The target is a NUDIX hydrolase.

Target sequence: MGRSSFWQRAVVQTYAHMPRWLTSPVVRMVKRQYPIGVAVVVFDDANRLLVLRHTYGDPPWRLPGGLMERGESVYETAAREVREEACCEVRPEWIVEAEPAVYTFDVVLLATSIAQLPFTASAEIAERRWMQVEEFYQLNDDQRPYVERAHWLRQRLGC

Starting binder sequence: MSEEEKQTKEFKELMSISADEIIEDLKNGEIDLNQGEFLADVFGGMAQKAKPEGDLKDMKKIHDEMMEKIKKAVQ

The two are predicted to dock like this:
């Protein structure tokens, strides 16, 4: 009811009847076999976010992730990367964002932690952290909006 | 019809359109099945983003049905 409802319906109908997003860069990049990058927004049962710190550079806290391998689904990629980098088993839920990058097509996927194994640092990953919602301001600026969108969606899943 | 039911129905319409286009590209040899499945996953996520008040449980079932339709079309 109200003005915003009308405009929301108009925008939605435009997307529904205009397959421009189906002929968008994603279809073209997939046909050209661009690498697919997957970043994973993982929440535990206490609503904390899984973040990692690399052993090199001077990076802020970052989401786990990596490139999709041949024959994998995006969900299998997410589970594999989180297990390898963060010693955590997850149930993937939804893709929350997808967009082209310079050399990859990138997706962001929401997942739920279902098991945490003891963390072991690797040559590439120094630290695993479960970040509280109140601490999201500490995230890299480029990933924070995706985390906030995923958190909103997770609340609607009843977690 | 509630807003939730309306947006879920709209999501289903988006998935039907997306599936038909993916299946056409599969049949034409433009993409392989793994590429088609990836596109279906992306389109599912983006359609959910466009229908934020839809019933997530039902929309997940609809997305699963779309995926099965795509797989069946090339078997």

Every structure and effect on binding described here is predicted by computation, not measured.

Problem 1. What do Leu39Ala and Lys49Gln in helix 2, with Glu53Lys in the following loop, do to the starting binder?

Solution. They are predicted to destabilize the complex greatly, so the start remains the running best. Ala39 loses leucine's packing against target Val26, Val27 and Val30. Gln49 still meets target Arg149 but gives up the salt bridge to Glu97, while position 53 has little contact to lose. Lost hydrophobic packing and charge pairing probably both matter.

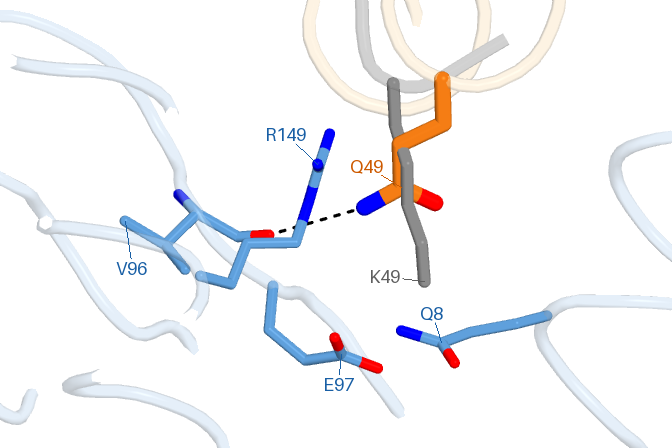
Lys49Gln, with the old side chain gray, the new one orange, and target residues including Glu97 and Arg149 blue. Each close-up shows one of several predicted models, with close polar atoms joined by dashes; only those that persist from model to model count as bonds in the text.

Problem 2. How does the binder fare with Ile17Arg in helix 1?

Solution. This mutation is predicted to destabilize the complex and is dropped. Ile17 has no lasting contact, whereas arginine lies against target Met18 and hydrogen-bonds to its backbone. However, binder Phe11 and Pro52 lose their packing against target Trp94 and Trp152 respectively, which may outweigh the gain.

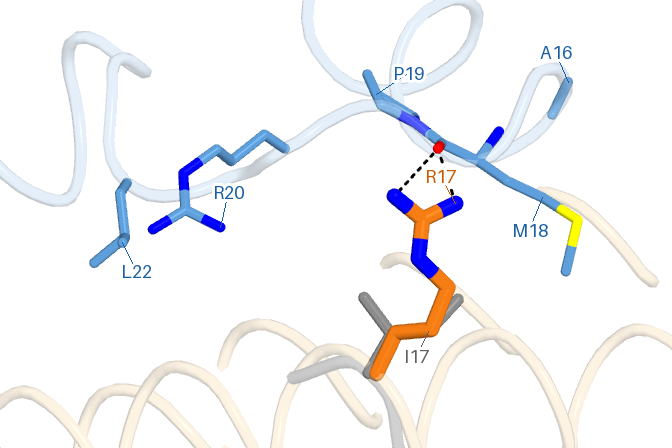
Ile17Arg beside target Met18, Pro19 and Arg20.

Problem 3. What follows from Gln35Arg, Phe43Ile and Gly45Leu in helix 2, plus Met59Tyr in helix 3?

Solution. The set is predicted to destabilize the complex severely and is discarded. Arg35 loses glutamine's hydrogen bond to the target Val30 backbone, and Ile43 loses phenylalanine's packing against Val26. Tyr59 finds no partner. Leu45 reaches target Val96, Glu97 and Ala98, but the binder shifts, perhaps to accommodate this added bulk.

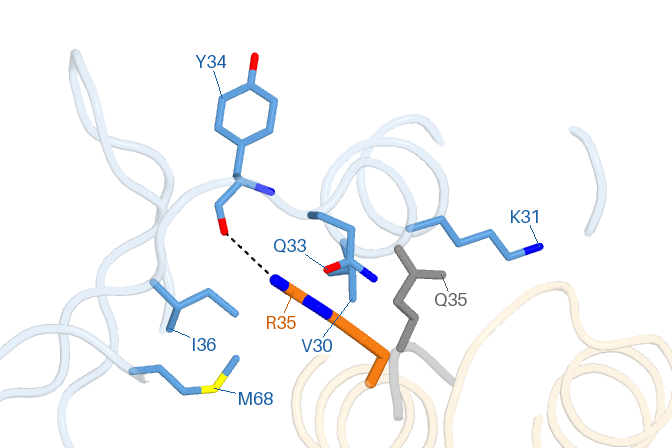
Gln35Arg near target Val30, Lys31 and Gln33.

Problem 4. What happens with Leu14Trp and Ser18Phe in helix 1 and Gly54Asp in a loop?

Solution. Together they are predicted to destabilize the complex greatly, and none is kept. Beforehand, only Gly54 of the three holds a contact, a backbone hydrogen bond to target Arg156. The variant cannot be placed reliably on the target, so its contacts offer no explanation.

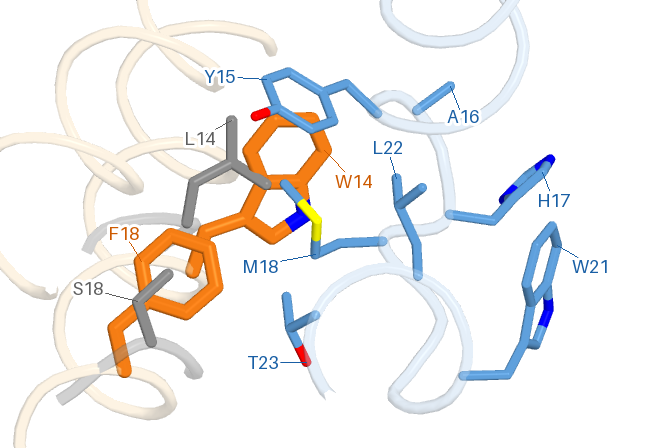
Leu14Trp and Ser18Phe with target Tyr15, Met18 and Trp21.

Problem 5. What is the effect of Ala47Met in helix 2?

Solution. It is predicted to stabilize the complex, and this variant becomes the running best. Alanine makes no persistent contact, but the longer, flexible methionine reaches target Tyr15, whose ring plausibly suits a nonpolar partner. Binder Val42 also gains packing against target Phe105, and binder Gln48 a hydrogen bond to the target Ile95 backbone. The gains apparently outweigh losses such as the salt bridge from binder Asp25 to target Lys31.

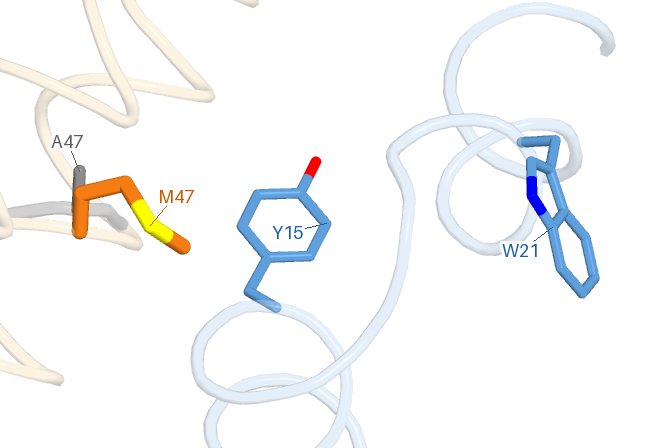
Ala47Met beside target Tyr15 and Trp21.

Problem 6. How does the running best respond to Glu30Asp in a loop, with Leu39Met and Met47Ala in helix 2?

Solution. This step is predicted to destabilize the complex sharply and is set aside. The shorter Asp30 loses the salt bridge to target Lys31, Met39 keeps only Val30 of the target's valine patch, and Ala47 surrenders target Tyr15. Even conservative swaps alter reach and shape, though no single mutation can be blamed.

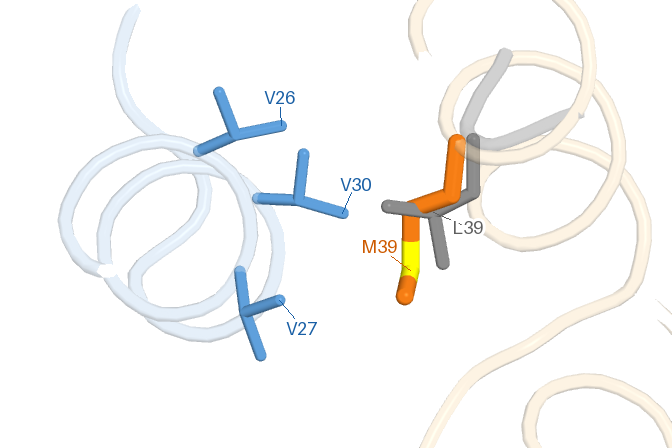
Leu39Met facing target Val26, Val27 and Val30.

Problem 7. What comes of Met47Val and Lys49Trp in helix 2, with Leu56Arg and His63Ile in helix 3?

Solution. The combination is predicted to destabilize the complex, so the running best stands. Val47 retains target Tyr15, and Arg56 still lies against target Trp152, Leu153 and Arg156. Trp49 gains a hydrogen bond to the target Val96 backbone but forfeits the Glu97 salt bridge, and Ile63 cannot replace histidine's hydrogen bond to target Trp94. Those polar losses may account for the decline.

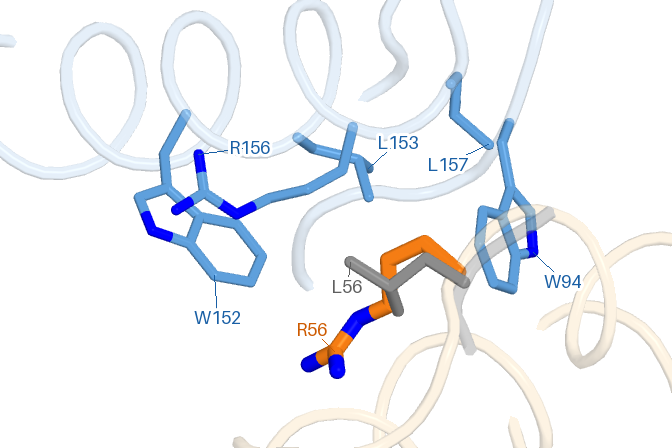
Leu56Arg among target Trp94, Trp152, Leu153 and Arg156.

Problem 8. What does Asn34Ser in helix 2 do?

Solution. It is predicted to destabilize the complex greatly and is dropped. Asparagine rests against target Gly71 and hydrogen-bonds to the Glu72 backbone, whereas serine only grazes Glu72. Binder Gln48 also loses its hold on target Ile95 and Leu153. In this background, serine seems too short to secure the target loop.

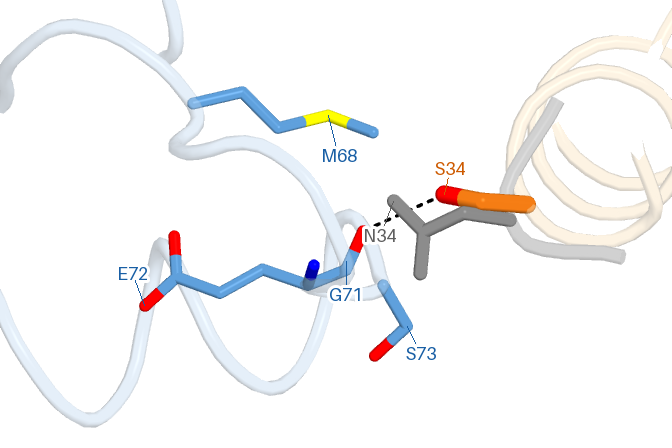
Asn34Ser beside target Gly71 and Glu72.

Problem 9. How does Lys57Arg in helix 3 turn out?

Solution. The swap is predicted to destabilize the complex strongly, so lysine stays. Both side chains lie against target Leu157. Elsewhere, packing against target Trp152 and Leu153 thins while a contact with Pro19 appears, but these changes do not readily explain so large an effect.

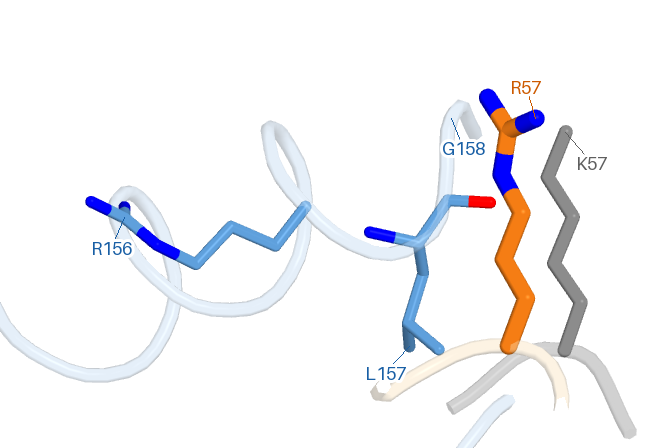
Lys57Arg near target Arg156, Leu157 and Gly158.

Problem 10. What results from Glu24Lys in helix 1?

Solution. Predicted stability is about the same, and the running best is unchanged. Glutamate only brushes target Arg20, and lysine has no regular partner. Although the binder shifts and its Asp25 regains the salt bridge to target Lys31, position 24 appears peripheral enough to tolerate either charge.

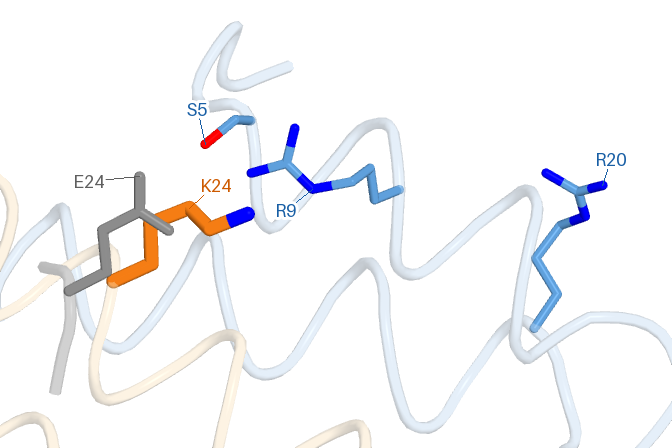
Glu24Lys with target Ser5, Arg9 and Arg20.

Problem 11. What do Leu14Asn and Glu21Ser in helix 1 do alongside Leu39Arg and Met47Ile in helix 2?

Solution. They are predicted to destabilize the complex severely and are discarded. None of the new side chains holds a contact, so position 21 loses target Arg20, position 47 loses Tyr15, and position 39 loses the valine patch. A charged arginine probably suits those valines poorly, although this step does not isolate it.

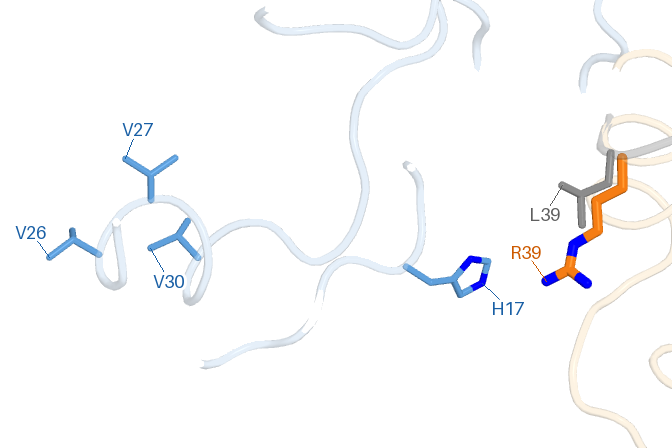
Leu39Arg near target Val26, Val27 and Val30.

Problem 12. What happens with Leu14Glu in helix 1, Asn34Ser and Met46Arg in helix 2, and Met67Lys in helix 3?

Solution. The group is predicted to stabilize the complex, and all four join the running best. Arg46 gives up methionine's packing against target Val11 and Tyr15, but meets Val26, hydrogen-bonds to the Ala98 backbone and forms a salt bridge with Glu99. Lys67 skims target Tyr75, and binder Phe38 picks up target Val74. Glu14 and Ser34 have no lasting contacts. The new polar pairing may help offset Asn34Ser, which is unfavorable alone, but the credit belongs to the set.

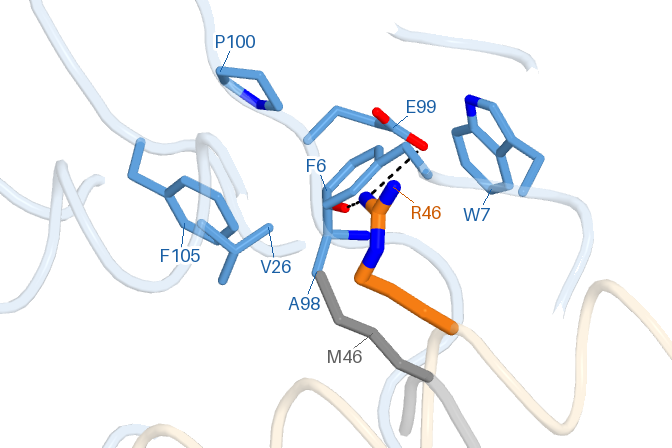
Met46Arg among target Val26, Ala98 and Glu99.

Problem 13. How does the running best fare with Lys67Asn in helix 3?

Solution. This mutation is predicted to destabilize the complex greatly and is not kept. The light touch on target Tyr75 disappears, as does the packing of binder Phe38 against target Val74. Such modest changes leave the size of the effect unexplained.

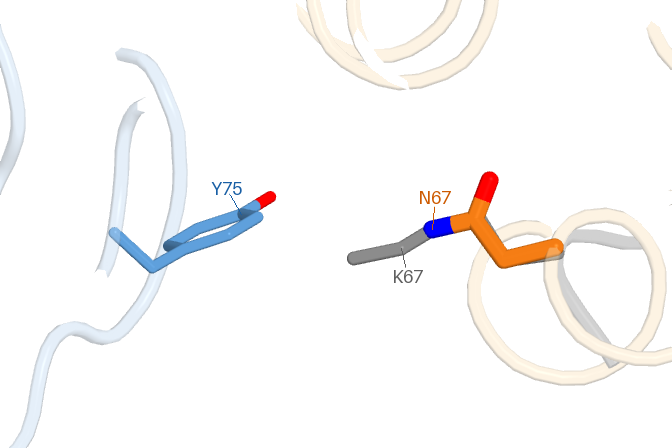
Lys67Asn beside target Tyr75.

Problem 14. What follows from Lys51Arg in a loop, with Leu56Glu and Lys60Gly in helix 3?

Solution. The trio is predicted to destabilize the complex sharply and is dropped. In the running best, Lys51 has no regular partner, Leu56 nestles against target Trp152, Leu153 and Arg156, and Lys60 lies along target Trp94. No dependable arrangement emerges for the variant. Plausibly, glutamate suits this largely nonpolar surface badly, while glycine removes packing and loosens the helix.

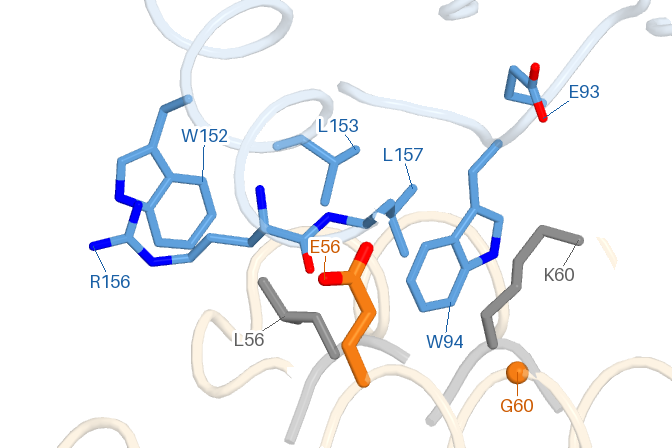
Leu56Glu and Lys60Gly, overlaid on the earlier design's pose, with target Trp94, Trp152, Leu153 and Arg156.

Problem 15. What is the effect of Glu10Lys and Ser18Glu in helix 1 with Phe38Leu in helix 2?

Solution. These mutations are predicted to stabilize the complex and are carried forward. Glu18 forms a salt bridge to target Arg20 that serine lacks, and binder Glu21 and Asp25 also gain contacts with that arginine. Leu38 keeps target Val30, Ile36 and Met68 while releasing Val74, Phe105 and Val107. Position 10 stays unengaged. The acidic cluster around Arg20 may drive the gain, but no mutation is tested separately.

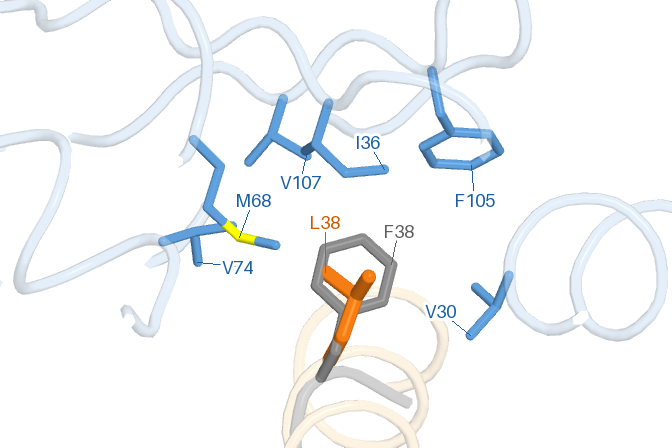
Phe38Leu with target Val30, Ile36, Met68, Val74, Phe105 and Val107.

Problem 16. What does Lys67Ile in helix 3 do?

Solution. It is predicted to destabilize the complex, so lysine remains. Isoleucine loses the faint contact with target Tyr75. Despite some gains elsewhere, binder Arg46 loses its salt bridge to target Glu99, and binder His63 its hydrogen bond to target Trp94. Since both a polar and a nonpolar replacement fare worse, Lys67 may support the interface indirectly, perhaps through its charge.

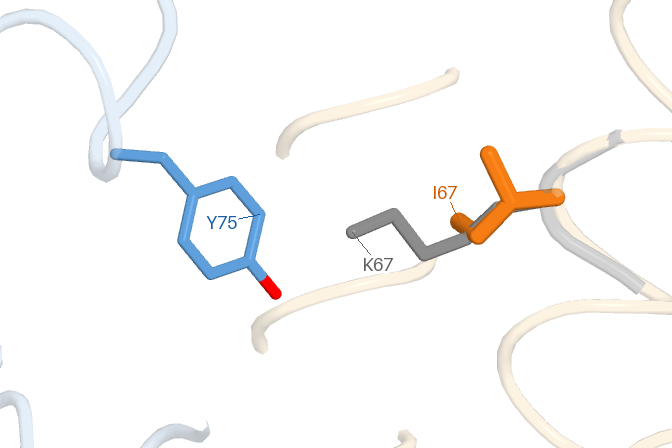
Lys67Ile beside target Tyr75.

The overall best design comes from step 15 and is predicted to form a far more stable complex than the start. It carries Glu10Lys, Leu14Glu, Ser18Glu, Asn34Ser, Phe38Leu, Met46Arg, Ala47Met and Met67Lys.

Final binder sequence: MSEEEKQTKKFKEEMSIEADEIIEDLKNGEIDLSQGELLADVFGGRMQKAKPEGDLKDMKKIHDEMKEKIKKAVQ

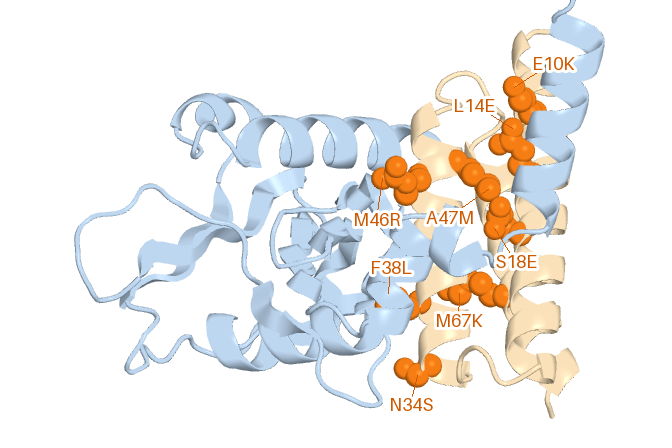
The final complex, with the target pale blue, the binder pale orange, and side chains that differ from the start as orange spheres.

The predictions favor a nonpolar face on binder helix 2, where Leu38, Leu39, Val42 and Phe43 cover target Val26, Val27, Val30, Ile36, Met68 and Phe105. On helix 3, they favor hydrophobic Leu56, long Lys60 and hydrogen-bonding His63 against the target surface around Trp94 and Trp152. Binder Gln35 and Gln48 add hydrogen bonds to the target backbone.

Around this packing, they favor complementary charges: acidic binder residues at 18, 21 and 25 for target Arg20, glutamate at 30 for Lys31, and basic residues at 46 and 49 for Glu97 and Glu99. Binder Met47 and Lys67 are also preferred, although neither holds a firm contact in the final model.

The predictions disfavor combinations that replace binder Leu39, put a charge at 56 or remove the charge at 49. Even conservative mutations such as Lys57Arg call for caution, and Asn34Ser shows that a mutation costly alone can still belong to a favorable set.